The target was a PIN domain-containing protein from Leptospira.

Target sequence: MKDKVFLDTNLFIYNFDTENKTKHEKSKEIVLTALAGNNYVISYQVIQEFSNVALKKFQIPLKPKDLAIYLKRVMFPLCSVYYTNENILNAIEIRNRYKLSFYDSVLIGSAIEANCKTLLSEDLQDGLQIKGLQITNPFNSTIKKKK

Starting minibinder: MELMEFFSKKDQEALKEIYKIFKELYKKHGKIDKELIKKVKEEAKERLKNKGLTEEDIKEFVDFLKNEGLENYLPKR

Folding the sequences together gives this model.
Amino acid sequence: MKDKVFLDTNLFIYNFDTENKTKHEKSKEIVLTALAGNNYVISYQVIQEFSNVALKKFQIPLKPKDLAIYLKRVMFPLCSVYYTNENILNAIEIRNRYKLSFYDSVLIGSAIEANCKTLLSEDLQDGLQIKGLQITNPFNSTIKKKK
Amino acid sequence: MELMEFFSKKDQEALKEIYKIFKELYKKHGKIDKELIKKVKEEAKERLKNKGLTEEDIKEFVDFLKNEGLENYLPKR
């Protein structure tokens, strides 16, 4: 298995959303798989977005030391893309060409920079393909038949 | 719902081993204090030295367990 997969922020947020059992269990499975392998990546933008949500928007905000150890043991090991001048310039081109928000364009640009084949995202348009990157919503499976 | 459920398998196994070390040394030591914590950290460094964890990782895991999983051993007064 050599194709890289980029993980959007919501996958980590759903680790902490026990009220949405389906998305909670799916996101937990994906993140544990990512930690066991070496073909899953995130960018520093994902870390910043998660940290803000965990500290301010969770119904029960994470204590700072709990956030810190989660970052150290879960998110930092997956991060291989940081903000660069080229990352931002590429995002501007993507934004103008595909009519996406600036931060969505940075996310997509980071996935392309990491040479990912797939970007797993709930909020981006499922099925969108940009410069060889396939955007897939990991939560929108309508075929869940056991056989 | 423990935070460690989200950690890698390697990290979870290390935390379980550190918890065993805490239990073993607490039986002999009798209280949770700085000396016990130092002994747990030193023993954990020895038992986990070839598991891909730095000494700093191990210290952090011991402190994590001290603050989250060991309050049952604290004296009430």
């Amino acid at each position: 298995m050599k194709d890289k997969v980029f993980l959007d922020t919501n996958l980590f947020i759903y680790n902490f959303d026990t009220e949405n059992k389906t998305k909670h269990e799916k996101s937990k499975e994906i993140v544990l798989t990512a930690l066991a392998g070496n073909n899953y990546v995130i960018s520093y933008q994902v870390i910043q977005e998660f940290s803000n949500v965990a500290l301010k928007k969770f119904q029960i905000p994470l204590k700072p030391k709990d956030l810190a150890i989660y970052l150290k043991r879960v998110m930092f090991p997956l991060c291989s893309v940081y903000y660069t001048n080229e990352n931002i310039l590429n995002a501007i081109e993507i934004r103008n060409r595909y009519k996406l928000s600036f931060y969505d364009s940075v996310l997509i640009g980071s996935a392309i920079e990491a040479n990912c084949k797939t970007l797993l995202s709930e909020d981006l348009q499922d099925g969108l393909q940009i410069k060889g990157l396939q955007i897939t919503n990991p939560f929108n499976s309508t075929i869940k038949k056991k056989k | 719902m423990e935070l460690m459920e989200f950690f890698s398998k390697k990290d979870q196994e290390a935390l379980k081993e550190i918890y065993k070390i805490f239990k073993e040394l607490y039986k002999k030591h009798g209280k949770i204090d700085k000396e016990l914590i130092k002994k747990v950290k030193e023993e954990a460094k020895e038992r986990l030295k070839n598991k891909g964890l730095t000494e700093e990782d191990i210290k952090e895991f011991v402190d994590f367990l001290k603050n989250e999983g060991l309050e049952n051993y604290l004296p009430k007064r």

Every structure and binding outcome here was computed; none was measured experimentally.

## Round 1

F6L replaced a binder loop residue lying against target N15, F16, H24, K28 and Y70, and F64W enlarged a helix 3 residue touching target I69. Once both were made, the predicted interaction was severely undermined. No reliable pose emerged to explain why, and the starting design remained the baseline.

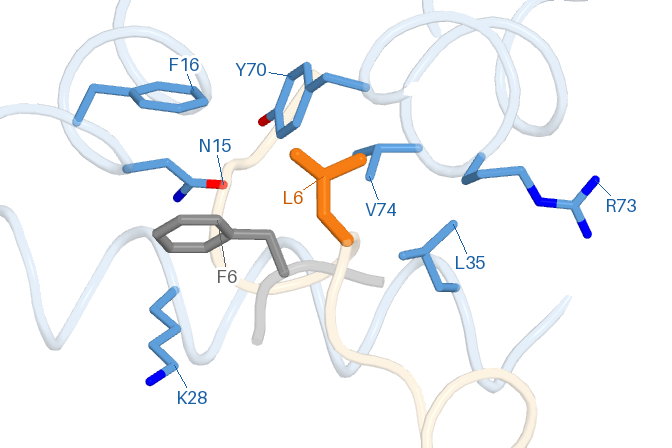
F6L overlaid on the earlier pose near target F16, K28 and Y70, with the old side chain gray, the new orange and target residues blue. The close-ups each come from a single predicted structure, whose polar contacts are dashed; the text goes by what most predictions agree on, which may be fewer bonds.

## Round 2

M1I, F7M, L53Y and E60K came together. On the target, binder M1 had touched T18, F7 had covered I69, R73 and V74, L53 had grazed R73, and E60 had contacted I69 and salt-bridged K72. Modeling suggested that the binder lost much of its affinity, and the set was dropped. The pose was unresolved; repulsion between the new lysine and target K72 may have contributed.

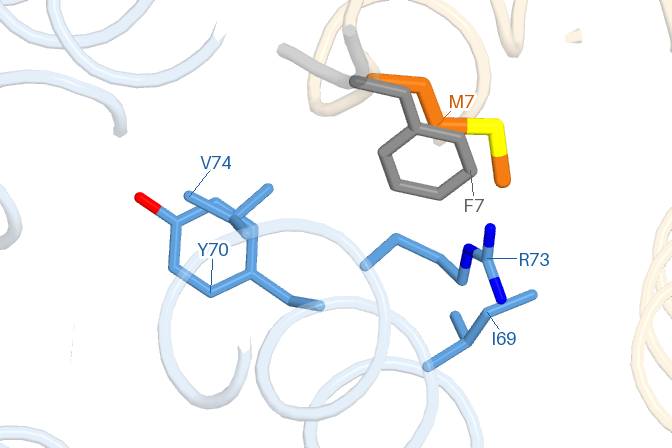
F7M overlaid on the earlier pose beside target I69, Y70, R73 and V74.

## Round 3

F64W, facing target I69, was paired with E68S, which removed a carboxylate near target D66. The pair boosted predicted affinity and became the baseline. W64 kept the I69 contact and hydrogen-bonded to D66, while S68 had no stable partner. Adding an indole NH donor and relieving like-charge repulsion could both suit this acidic spot.

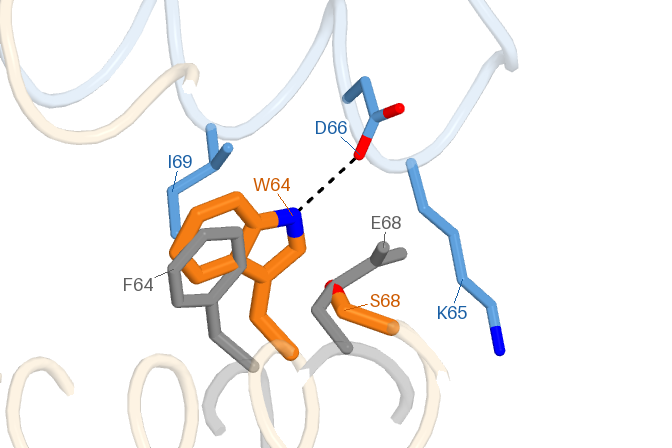
F64W and E68S with target K65, D66 and I69.

## Round 4

M1T shortened a residue then touching target F16 and T18, and W64I removed the indole contacting target D66 and I69. With these in place, the modeled interaction weakened, so neither was kept. T1 only brushed T18, and I64 retained I69 but offered no hydrogen bond to D66. Either loss could account for the decline.

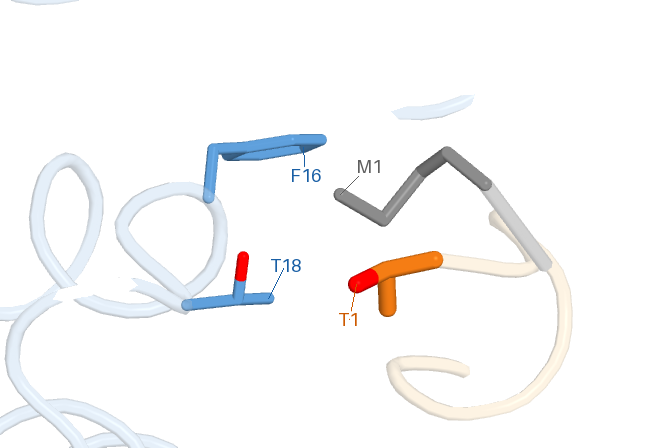
M1T with target F16 and T18.

## Round 5

F6L and F7M replaced adjacent loop aromatics. F6 had rested on target N15, H24, K28 and Y70, and F7 on target I69, Y70, R73 and V74. Modeling suggested that the binder gained affinity, and both were carried forward.

L6 exchanged target H24 for F16, M7 held I69 and R73, and binder L3 reached I69. The nonaromatic side chains may have let the loop settle better. Since F6L had also been part of the loss in round 1, its effect apparently depended on the accompanying replacements.

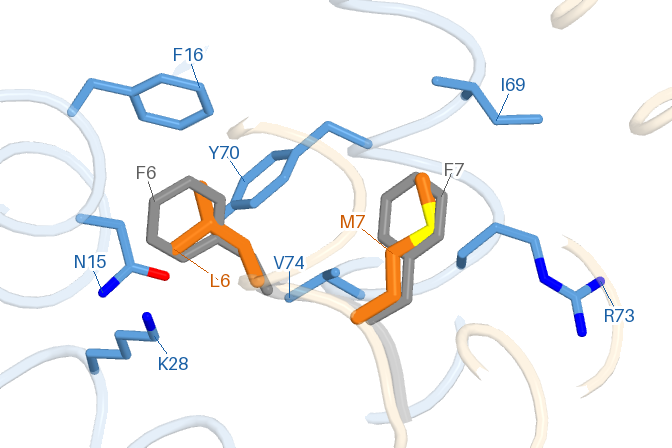
F6L and F7M among target N15, F16, K28, I69, Y70 and R73.

## Round 6

E5Y removed a salt bridge to target K28, and L6M changed the leucine against target N15, F16, K28 and Y70. These replacements badly compromised predicted affinity and were discarded. No dependable pose was found. Losing the charge pair while adding a more flexible side chain may have loosened the loop.

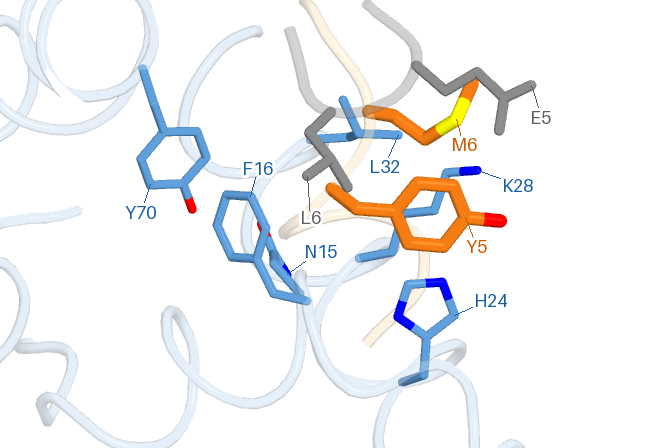
L6M and E5Y overlaid on the earlier pose near target F16, K28 and Y70.

## Round 7

L6N put an amide beside target F16 and Y70, and S8I changed the contact with target L35. D11Y removed a salt bridge to target R73, and W64M the donor to target D66. Once all four were made, the computed interaction was greatly weakened, and the baseline stood. The binder could not be placed confidently, plausibly because several anchors were disturbed together.

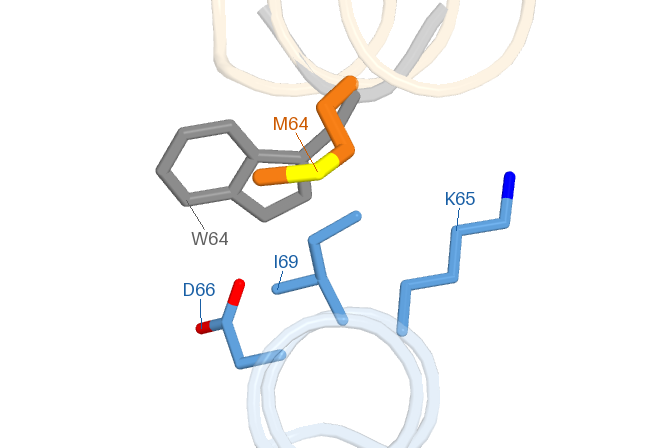
W64M overlaid on the earlier pose beside target K65, D66 and I69.

## Round 8

L3Y enlarged a loop residue touching target F16, D66, I69 and Y70, while L6M again altered the neighboring contact with F16 and Y70. Modeling indicated a large loss of affinity, and neither was retained. The binder docked differently: Y3 met target P64, K65 and A68 and made a backbone hydrogen bond to K72, while M6 lay on target F76. Tyrosine may have been too bulky for the original site, though L6M could also have been responsible.

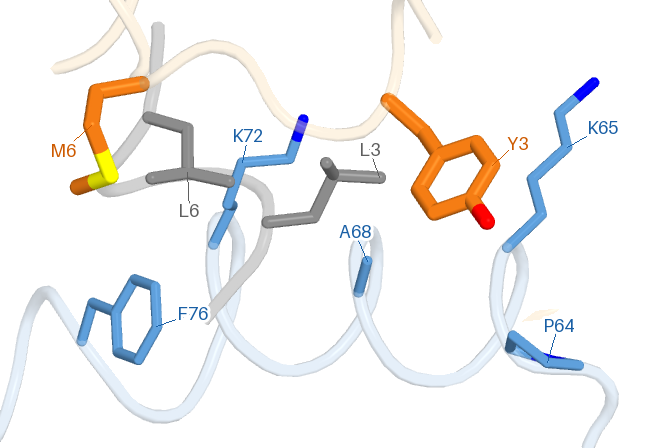
L3Y and L6M near target P64, K65, A68, K72 and F76, with the old binder overlaid on the new pose.

## Round 9

In helix 3, D57S removed a salt bridge to target R73, and F61W enlarged a ring against target I69 and R73. The pair compromised predicted affinity and was dropped. S57 scarcely reached R73, and although W61 kept both partners, binder M7 left them for target Y70. The missing charge or crowding by the indole could explain the loss.

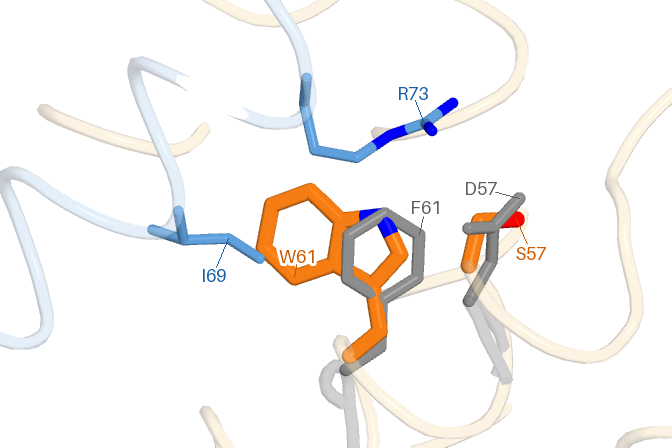
F61W and D57S with target I69 and R73.

## Round 10

W64F restored phenylalanine beside target D66 and I69, and E71I changed a loop residue without a lasting target contact. Once these were made, the predicted interaction was sharply undermined, leaving the baseline in place. The pose shifted, F64 touched I69 without the D66 hydrogen bond, and binder F61 lost I69. As in round 4, the indole seemed important, though it was not tested alone.

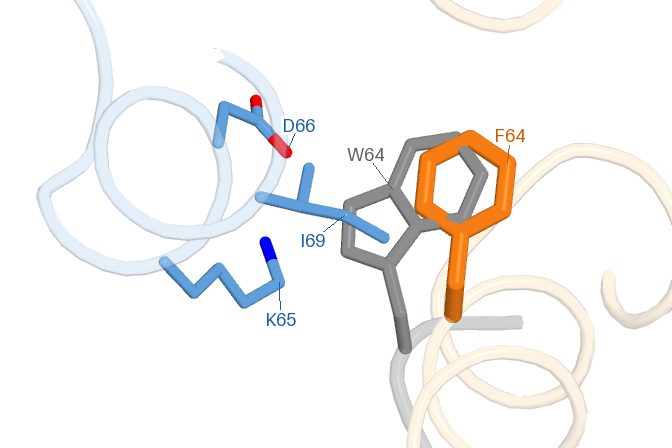
W64F with target K65, D66 and I69.

## Round 11

L6Y introduced a phenol where leucine had met target N15, F16, K28 and Y70, and D11S removed the helix 1 salt bridge to target R73. Modeling suggested a steep fall in affinity, and both were discarded. With no trustworthy pose, crowding in the loop and the lost charge pair remained only possible causes.

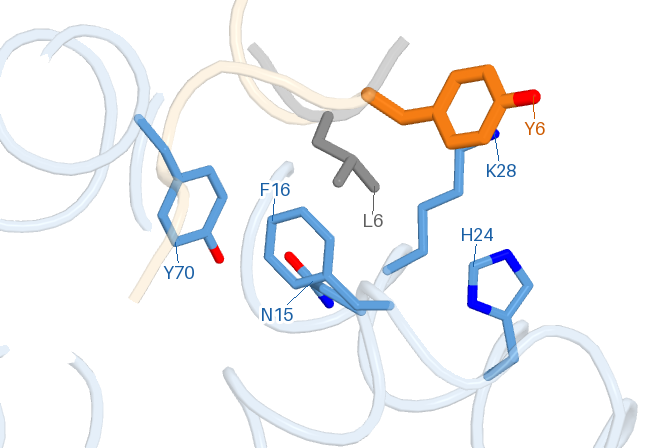
L6Y overlaid on the earlier pose near target N15, F16, H24, K28 and Y70.

## Round 12

L3I moved the branch point of a side chain touching target F16, D66, I69 and Y70. L36V trimmed a helix 2 residue with no regular target partner. The replacements boosted computed affinity and entered the baseline. I3 touched F16 and D66, and V36 stayed unengaged, so the contacts did not explain the gain.

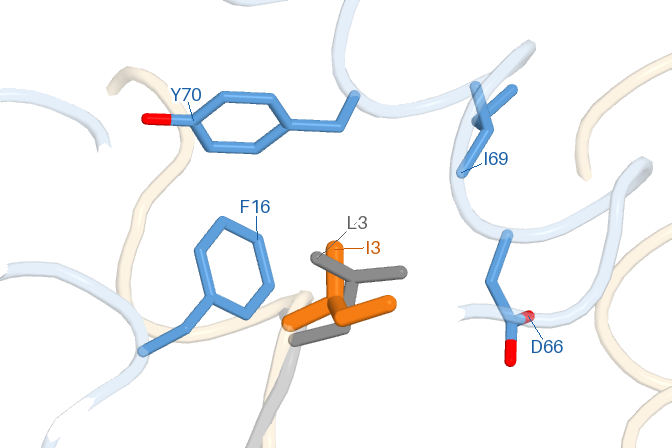
L3I with target F16, D66, I69 and Y70.

## Round 13

I3V and L6K altered two loop residues against target F16. E60Y removed the salt bridge to target K72, and S68F replaced a serine that by then hydrogen-bonded to target D66. With all four made, the modeled interaction was far weaker, and none was kept. No convincing pose remained. Lysine on a largely nonpolar patch near target K28 was one likely liability among several.

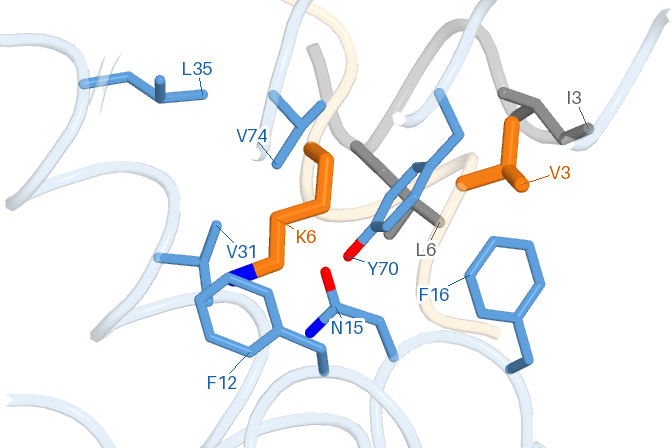
L6K and I3V overlaid on the earlier pose near target N15, F16 and Y70.

## Round 14

L53F, E60D, N67D and L70I were combined. Binder L53 had grazed target R73, E60 had touched target I69 and paired with K72, N67 had brushed target K65, and binder L70 had lacked a stable contact. Modeling suggested a gain in affinity, and all four were carried forward.

D60 kept the K72 salt bridge but released I69, and D67 settled against K65. Contacts at binder positions 53 and 70 were unchanged. An added negative charge near K65 may have helped, but no replacement was isolated.

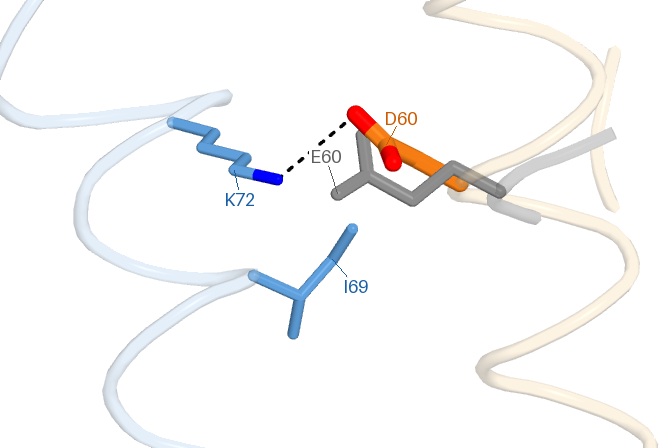
E60D with target I69 and K72.

## Round 15

Y19M changed a helix 1 residue without a persistent target contact, and D57E lengthened an acid paired with target R73. The replacements spared predicted affinity without clearly improving it, so the baseline stood. E57 kept the salt bridge and leaned on R73, suggesting that charge mattered more than length there.

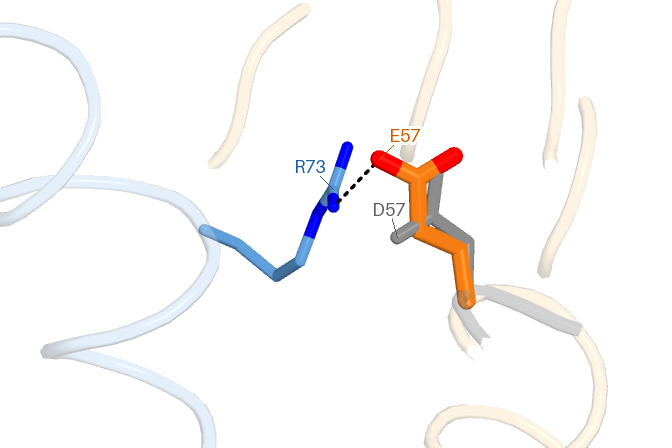
D57E with target R73.

## Round 16

E2P in the opening loop and K23A in helix 1 replaced residues that had no consistent target partners. Once they were made, the predicted interaction was essentially preserved, and neither was adopted. The new residues also stayed unengaged, which probably explained the tolerance.

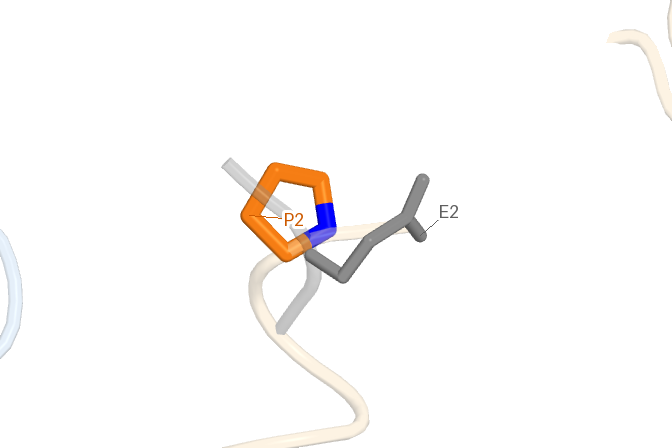
E2P, with no target residue close enough to draw.

## Round 17

D57E, at the salt bridge to target R73, was retried with R77Q at the binder's unengaged C-terminus. Modeling suggested that the binder retained about the same affinity, and the baseline was unchanged. E57 again paired with R73 and Q77 found no partner, consistent with either acid serving at position 57.

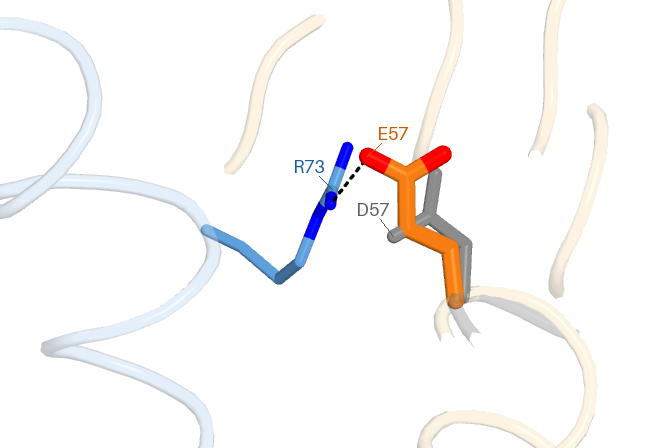
D57E beside target R73.

## What the predictions favored

The best design came from round 14 and was predicted to bind far better than the start, with a confidently modeled interface. It carried L3I, F6L, F7M, L36V, L53F, E60D, F64W, N67D, E68S and L70I.

Final sequence: MEIMELMSKKDQEALKEIYKIFKELYKKHGKIDKEVIKKVKEEAKERLKNKGFTEEDIKDFVDWLKDSGIENYLPKR

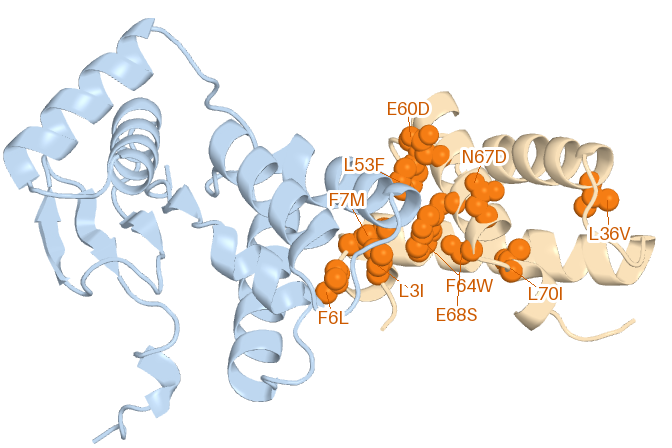
The final complex, with the target pale blue, the binder pale orange and side chains differing from the start as orange spheres.

The predictions favored medium-sized nonpolar side chains in the binder's opening loop: I3 and L6 against target F16 and Y70, and M7 against target I69 and R73. In helix 3, they favored F61 against target R73 and W64, whose indole both covered target I69 and hydrogen-bonded to D66, with a small neutral residue at binder position 68. Around these, binder acids matched the target's basic residues: E5 with K28, D11 and either acid at 57 with R73, D60 with K72, and D67 beside K65.

The models argued against removing those salt bridges, replacing W64, enlarging binder positions 3 or 61, or substituting methionine, tyrosine, asparagine or lysine for L6. Because every round combined replacements, each single-position preference remained an inference.